# Design review: a minibinder against a cytochrome c family protein

The target is a mono/diheme cytochrome c family protein from Alphaproteobacteria.

Target sequence: MAAIPVLLTSTSAFAASDGATLYQQNCASCHGSNLEGQPNWKQRKPDGKLPAPPHDVSGHTWHHSDQQNFEITKLGIEALVSGYKSDMIGFGDKLSDDEIWAILDYIKSTWPEEIRARRKANGLERPEG

Starting binder: QTLFYLLAALAAELDEERREIRYFFRGGRVARVPATPETLESMDAPPDDVSEEVRRAVAEAQR

In silico complex, binder last:
């Protein structure tokens, strides 16, 4: 029996999970494979909800603290803001905290160093731990 | 406490009918700011470029 070891490569190679892969699997269908968001993302759809915004520098993701982005991803916006209609559901039932952080770290890795430095100067980045 | 924590809005949207920008916070608090060219520009601005009017409105909503 090869109760095998290939298992070990999947789990140990991803002790912190591959954020880029997780992003493509869980986020890209709405936020874009290139983090570009949906067309006209600043305009409400007929159902009153906004389209998925970009996660690149043209959007507002980098304006939020890491903790805010984590809580939005884990809990969903409607759970955090009573009465706010959104298609951004929480992922806490599907993804571990470490997997959510891996996704956010991937998104942040696509941003220019100037943006990262500006975020750090403003206290928006979580401590390296 | 820095001003950026006072601008911990989770979402922002323009209410065209009321000519207001609404900032939404944890727990359902809402800050309402008149929609002017300056405040509209702040909707797309990072926290360190937000106008004083928006900063004040957000701080008031978080008291």
């Amino acid at each position: 029996m090869a109760a095998i070891p290939v298992l070990l490569t999947s789990t140990s190679a991803f002790a912190a999970s591959d954020g880029a892969t997780l992003y493509q699997q869980n986020c890209a269908s709405c936020h874009g494979s290139n983090l570009e968001g949906q067309p006209n993302w600043k305009q409400r759809k007929p159902d009153g909800k906004l389209p998925a915004p970009p996660h690149d520098v043209s959007g507002h993701t980098w304006h939020h603290s890491d903790q805010q982005n984590f809580e939005i991803t884990k809990l969903g916006i409607e759970a955090l803001v009573s009465g706010y209609k959104s298609d951004m559901i929480g992922f806490g039932d599907k993804l571990s905290d470490d997997e959510i952080w891996a996704i956010l770290d991937y998104i942040k890795s696509t941003w220019p160093e100037e943006i990262r430095a500006r975020r750090k100067a403003n206290g928006l980045e979580r401590p390296e731990g | 406490q820095t001003l950026f924590y006072l601008l911990a809005a989770l979402a922002a949207e323009l209410d065209e009918e009321r000519r207001e920008i609404r900032y939404f916070f944890r727990g359902g608090r809402v800050a309402r700011v008149p929609a002017t060219p300056e405040t509209l520009e702040s909707m797309d601005a990072p926290p360190d470029d937000v106008s004083e009017e928006v900063r004040r409105a957000v701080a008031e909503a978080q008291r």

All structures and outcomes described here come from computation, not measurement.

## 1. Pro46→Ser and Asp48→Glu

The starting binder is the first reference. In one of its loops, Pro46 rests against target Trp62 and Arg118, while Asp48 pairs with Arg118 and hydrogen-bonds to target Asn122. With both swapped, computed binding goes down. The variant cannot be placed reliably on the target, so its contacts are unknown. Losing proline's rigidity may loosen the loop, but neither swap is tested alone.

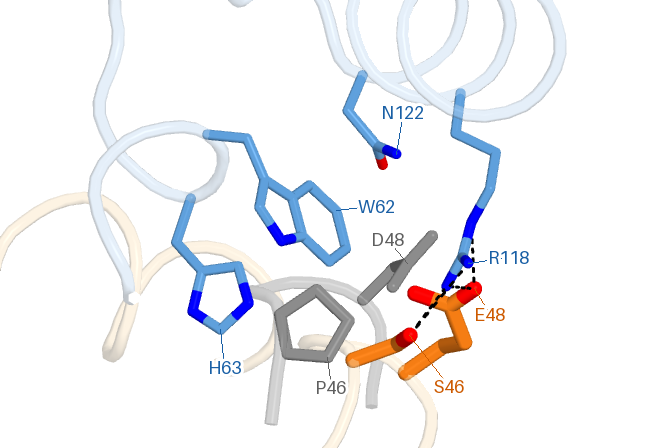
Pro46→Ser and Asp48→Glu, with old side chains in gray, new ones in orange, and target Trp62, His63, Arg118 and Asn122 in blue. Throughout, dashed lines are the polar contacts of just the one model drawn; the discussion ignores those that don't recur across predictions.

## 2. Ala11→Gly and Glu41→Arg

Ala11, in the binder's first strand, touches target Tyr84; Glu41, in the second helix, has no lasting partner on the target. The pair is predicted to be neutral and is not kept. Gly11 only grazes target His64, and Arg41 stays unengaged. Either the alanine methyl matters little or the swaps offset each other.

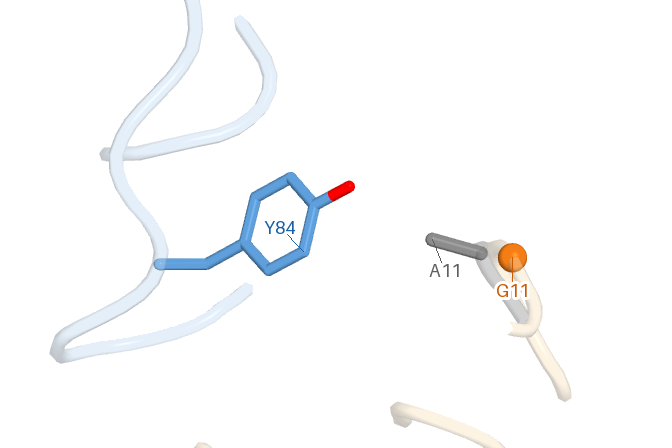
Ala11→Gly beside target Tyr84.

## 3. Ala12→Val and Gln62→Leu

Neither Ala12 in the binder's first strand nor Gln62 in its third helix engages the target. This variant scores above the reference and replaces it. Val12 reaches target His60, while Leu62 makes no lasting contact. Further along the strand, binder Glu13 meets target Leu50, Leu14 forms a backbone hydrogen bond with target Lys42, and Glu16 bonds to target Gln43, although binder Asp44 and Asp48 lose hydrogen bonds. Valine favors strands and may settle this edge against the target, but Leu62 could also contribute.

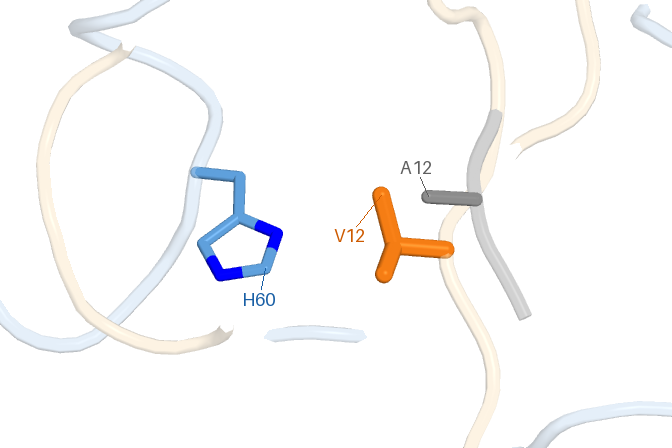
Ala12→Val next to target His60.

## 4. Ala9→Ser and Asp48→Leu

Both swaps fall in binder loops, where the Ala9 backbone bonds to target His64 and Asp48 forms a salt bridge with target Arg118. The result is a predicted loss. Ser9 adds a backbone bond to target Gln68, and Leu48 lies against Arg118 without balancing its charge. The missing salt bridge is a plausible cost, as is the larger, more polar residue at position 9.

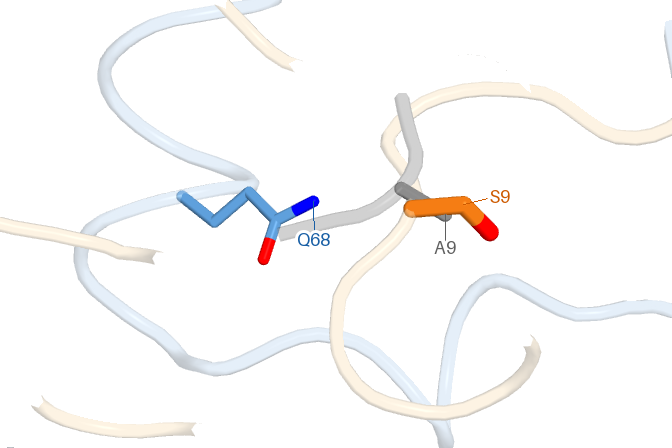
Ala9→Ser with target Gln68.

## 5. Tyr5→Gln

Tyr5 sits in the binder's first helix and has no consistent hold on the target. Computed binding goes up with glutamine, and the swap is carried forward. Gln5 hydrogen-bonds to the backbone of target Gly123 and leans on Leu124, while binder Thr2 meets target Asn122. A slim, flexible amide probably suits this loop's accessible backbone better than a bulky ring.

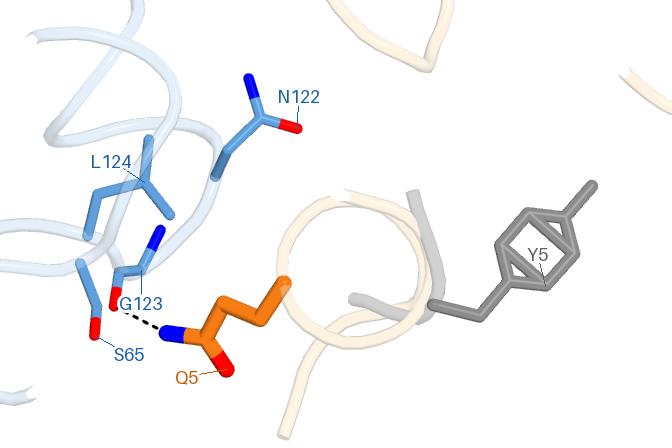
Tyr5→Gln near target Asn122, Gly123 and Leu124, with the old binder overlaid on the new pose.

## 6. Gln5→Tyr and Val50→Thr

Binder Gln5, which holds target Gly123 and Leu124, reverts to tyrosine, and the unengaged loop residue Val50 becomes threonine. The combination is predicted to be deleterious. Neither new residue settles on the target, and binder Thr2 and Phe4 lose contacts. Given variant 5, the reversion is the likely cause, though Thr50 may play a part.

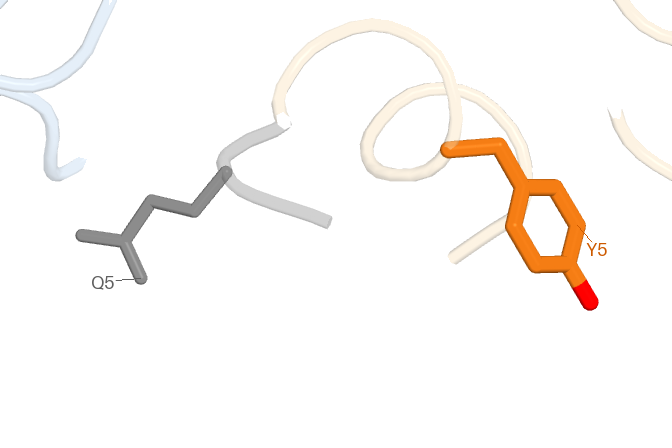
Gln5→Tyr, with the old binder overlaid on the new pose and no target residue near enough to show.

## 7. Ala9→Thr

Binder Ala9 meets target His64 through a backbone hydrogen bond. The threonine variant scores below the reference. It retains that bond and adds another to target Gln68, but binder Thr2 and Phe4 leave target Asn122, and Phe4 also leaves His63. The branched side chain may shift the loop and the preceding helix, costing more than the new bonds return.

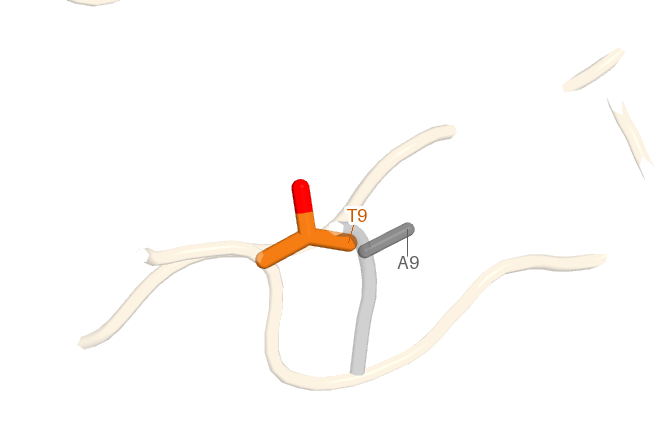
Ala9→Thr, with no target residue close enough to appear.

## 8. Leu14→Met

In the binder's first strand, Leu14 pairs its backbone with that of target Lys42 and touches Gln43. Methionine is predicted to be harmless but brings no gain, so leucine stays. Met14 keeps the backbone bond and drops the Gln43 contact, suggesting that the main chain does most of the work here.

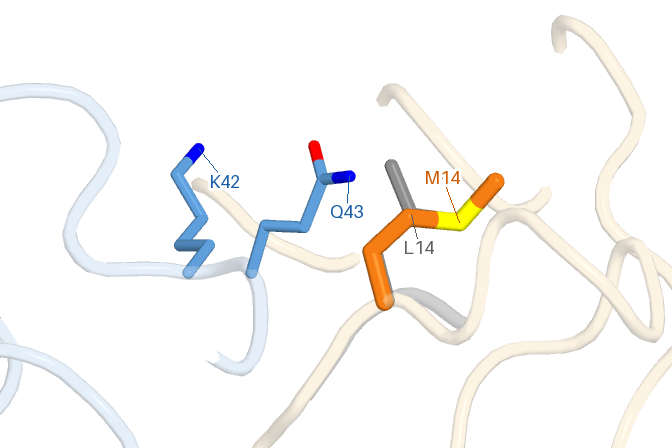
Leu14→Met alongside target Lys42 and Gln43.

## 9. Glu41→Arg and Asp49→Glu

Binder Glu41 makes no lasting contact, while loop residue Asp49 pairs with target Arg118. Together the swaps give a predicted gain, and both enter the reference. Glu49 keeps the salt bridge and Arg41 remains unengaged, so the contacts do not explain the improvement. The longer acid may reach Arg118 more comfortably, or the charge reversal at position 41 may help indirectly.

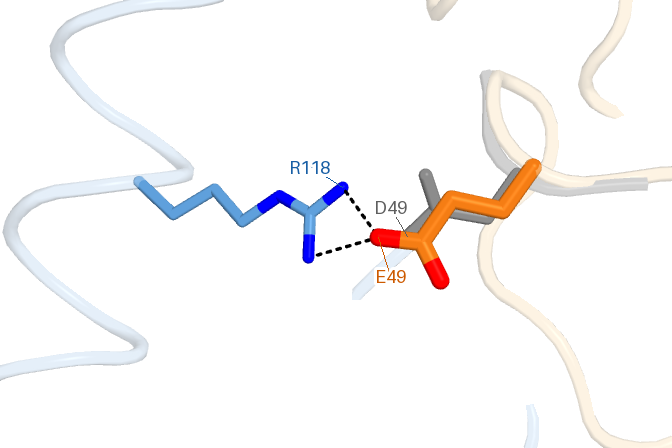
Asp49→Glu with target Arg118.

## 10. Ala9→His

Histidine replaces binder Ala9, whose backbone bonds to target His64. Computed binding goes down sharply. The bond survives, and the loss of binder Leu14's contact with target Gln43 seems too small to explain the drop. Serine, threonine and histidine have all appeared here in losing variants, which suggests the loop tolerates little beyond a methyl group.

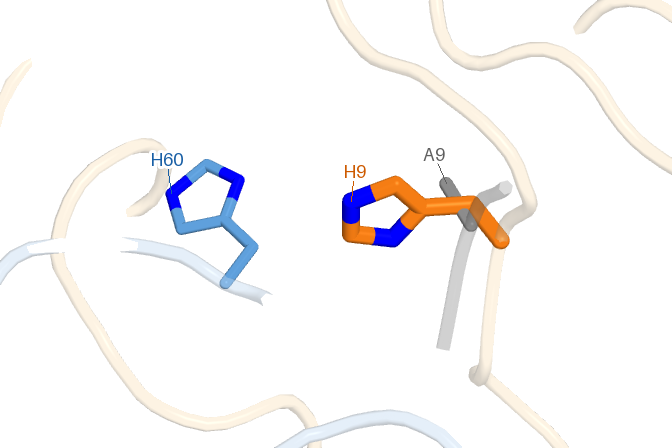
Ala9→His near target His60.

## 11. Phe4→Asn and Glu13→Trp

Phe4, in the binder's first helix, nestles among target Trp62, His63, Asn122 and Leu124. Strand residue Glu13 pairs with target Arg44 and touches Leu50. Replacing both is predicted to be very harmful. Asn4 disengages, and neighboring Thr2 and Gln5 lose contacts too. Trp13 lies against Arg44 and Leu50 and hydrogen-bonds to target Tyr84, but cannot form the salt bridge. Losing either the aromatic anchor or the charge pair could account for the result.

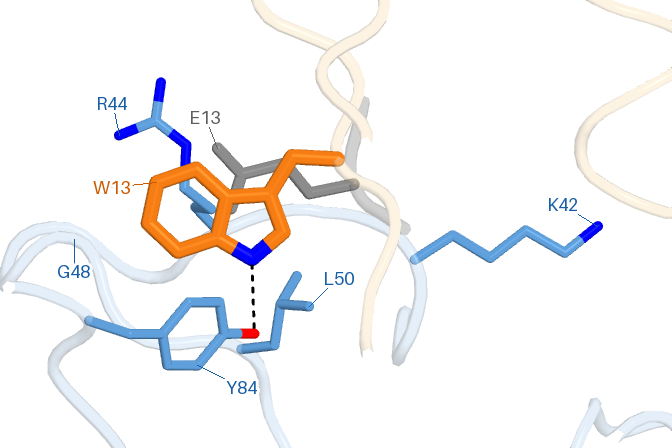
Glu13→Trp among target Lys42, Arg44, Leu50 and Tyr84.

## 12. Val12→Gln and Met43→Ile

Binder Val12 rests on target His60. Met43, in the second helix, bonds to that same histidine through its backbone and lies against target Lys42. The variant scores far below the reference. Both new residues merely brush His60, and binder Phe4 leaves target Trp62 and His63. Weakening both approaches to His60 may shift the whole binder, though the swaps' effects cannot be separated.

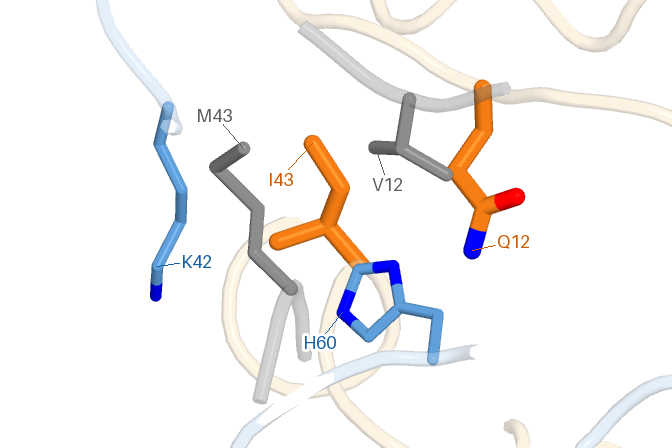
Val12→Gln and Met43→Ile around target Lys42 and His60.

## 13. Thr2→Asn and Asp44→Glu

Thr2, near the binder's amino terminus, touches target Asn122, and Asp44 in the second helix pairs with target Lys42. These modest swaps bring a large predicted loss. Glu44 retains the salt bridge. Asn2 bonds to the Asn122 backbone while binder Gln5 loses its own bond there, and binder Leu14 and Glu16 no longer rest against target Gln43. Asn2 may compete with Gln5, but the contacts hardly explain so large a drop.

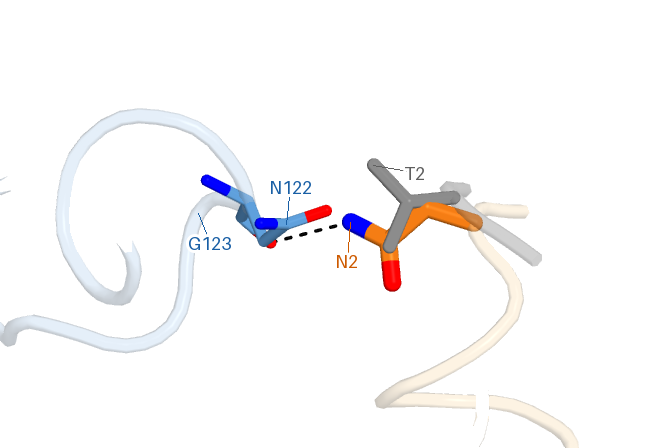
Thr2→Asn beside target Asn122 and Gly123.

## 14. Thr2→Arg and Phe24→His

Binder Thr2 contacts target Asn122, while Phe24, in the second strand, covers target Val81 and Tyr84. Computed binding goes down. Arg2 finds no stable partner, and His24 keeps Tyr84 but loses Val81. A smaller, more polar ring probably suits this hydrophobic patch less well, although the loss at position 2 may matter as much.

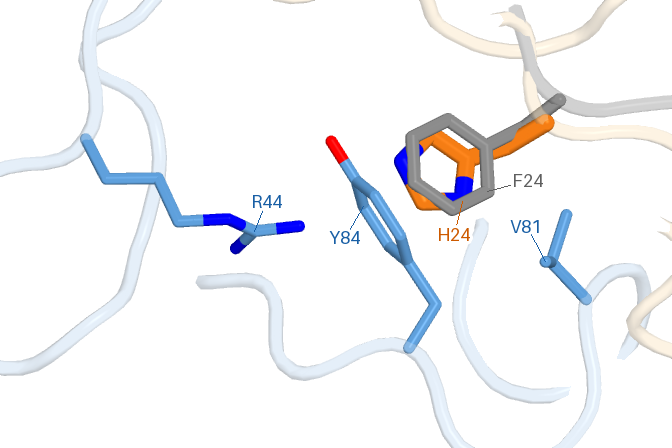
Phe24→His with target Arg44, Val81 and Tyr84.

## 15. Gly27→Gln and Pro47→Asp

In separate binder loops, Gly27 shares a backbone hydrogen bond with target Leu80, and Pro47 sits against target His63. The pair of swaps is predicted to be strongly deleterious. Gln27 only skims Leu80, Asp47 comes away from the target, and binder Phe4 loses target Trp62 and His63. Glycine permits unusual backbone angles and proline restricts them, so either swap could distort its loop.

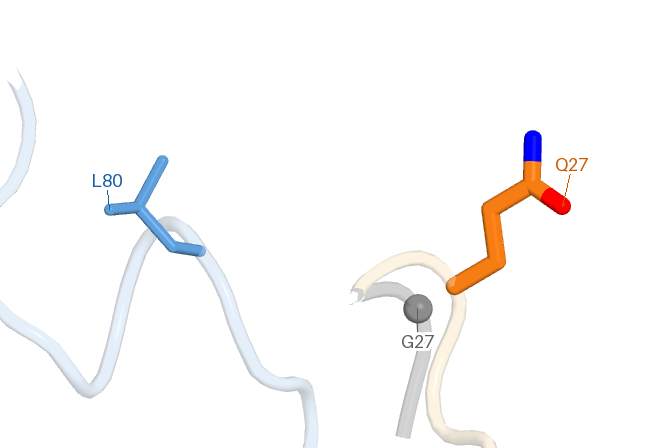
Gly27→Gln next to target Leu80.

## 16. Ala11→Gly

Binder Ala11, which touches target Tyr84, now changes alone. The swap is predicted to be beneficial and joins the reference. Gly11 scarcely reaches Tyr84, but its neighbors gain contacts: Leu10 with target Gln68, and Val12 with target Trp41. Removing the methyl may let the strand settle more closely. The same swap was part of a neutral pair in variant 2, perhaps because Val12 was not yet there to benefit or because the accompanying swap masked the effect.

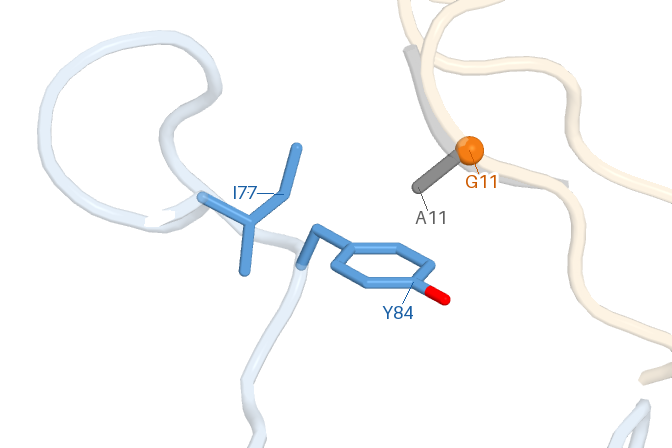
Ala11→Gly near target Ile77 and Tyr84.

## 17. Arg19→Gly

Arg19 belongs to the binder's second strand and does not consistently touch the target. Computed binding goes down steeply with glycine. Position 19 stays unengaged, yet binder Val12 loses target Trp41, Thr2 loses its bond to target Asn122, and Glu16 no longer rests on target Gln43. The effect is probably indirect: glycine often destabilizes strands, and this one may support the binding face.

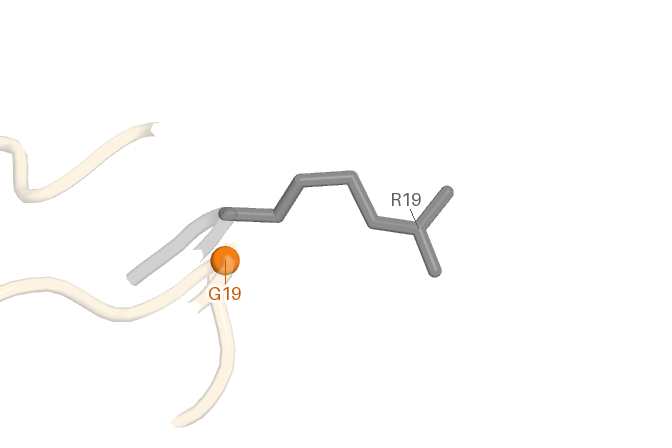
Arg19→Gly, with no target residue within drawing range.

## 18. Met43→Ala and Glu49→Asp

Binder Met43 engages target Lys42 and His60, and Glu49 pairs with target Arg118. Shortening both produces a large predicted loss. Asp49 keeps its salt bridge, but Ala43 loses hold of the target, even as other binder residues close in on Lys42. Alongside variant 12, this points to a need for methionine's long side chain. Neither variant isolates it, however, and this one also undoes part of variant 9.

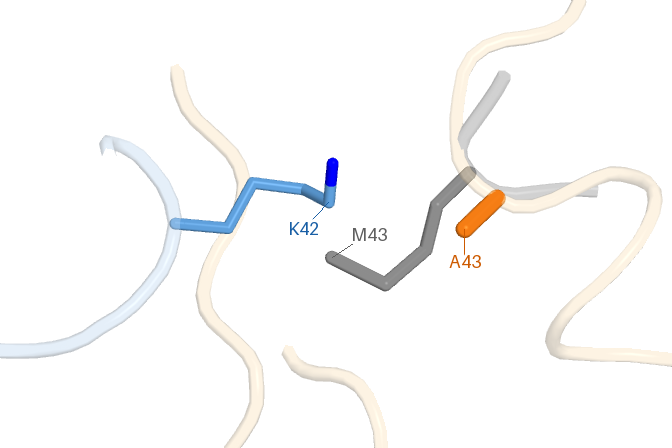
Met43→Ala beside target Lys42.

## 19. Leu10→Phe and Phe24→Leu

These binder strand residues trade side chains. Leu10 touches target His64, Gln68 and Val81, while Phe24 covers target Val81, Gly83 and Tyr84. The variant scores far below the reference. Phe10 gains target Ile72 and Leu80 but leaves His64, and Leu24 retains only Tyr84. Binder Thr2 and Gln5 also lose their bonds to target Asn122. With composition unchanged, the placement of each shape appears to matter more than total hydrophobicity.

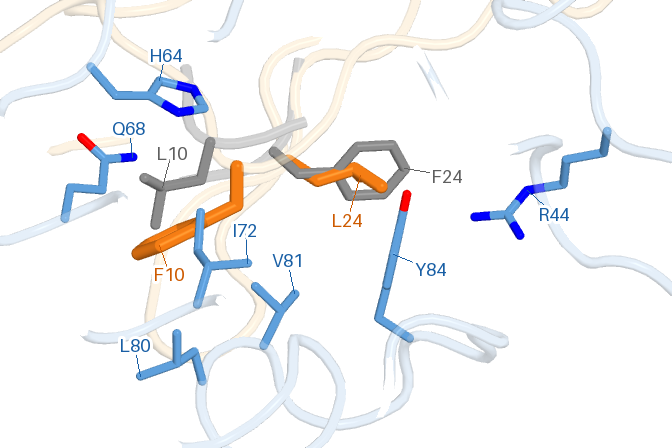
Leu10→Phe and Phe24→Leu among target His64, Gln68, Ile72, Leu80, Val81 and Tyr84.

## The resulting design and what the predictions favor

The best design is variant 16, which scores far above the start and has a confidently predicted interface. It carries Tyr5→Gln, Ala11→Gly, Ala12→Val, Glu41→Arg, Asp49→Glu and Gln62→Leu.

Final binder: QTLFQLLAALGVELDEERREIRYFFRGGRVARVPATPETLRSMDAPPDEVSEEVRRAVAEALR

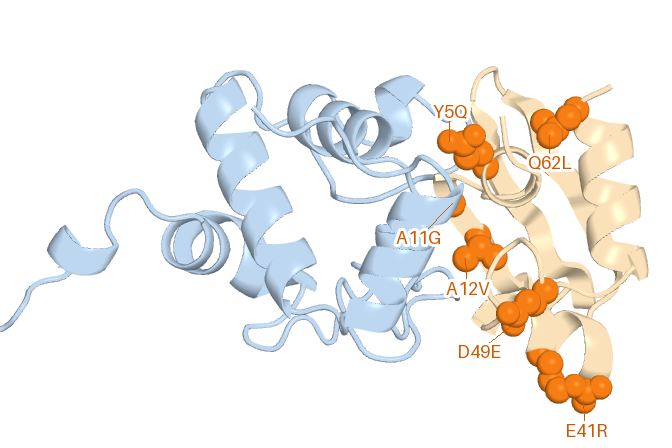
The final complex, with the target in pale blue, the binder in pale orange and the side chains that differ from the start as orange spheres.

In the binder's first helix, the predictions favor an aromatic ring at position 4 against target Trp62 and His63, and glutamine at 5 to bond with the backbone of target Asn122 and Gly123, supported by threonine at 2. The next stretch does best with alanine at 9, glycine at 11 and valine at 12, the last facing target Trp41 and His60. Position 14 bonds to target Lys42 through its backbone and accepts leucine or methionine. Around target Val81 and Tyr84, the preferred arrangement is leucine at 10 and phenylalanine at 24, while methionine at 43 spans target Lys42 and His60.

Complementary charges complete the modelled interface. Binder Glu13 meets target Arg44, Asp44 meets target Lys42, Asp48 and Glu49 meet target Arg118, and Arg26 meets target Glu71.

The predictions disfavor larger residues at binder position 9, tyrosine at 5 and glycine at 19, each shown by a single swap. Paired swaps give less certain warnings against replacing Thr2, Phe4, Val12, Phe24 or Met43, removing the interface acids, or disturbing Gly27, Pro46 and Pro47. Extra contacts alone are a poor guide, since several variants gain them while losing established ones, and their computed binding goes down.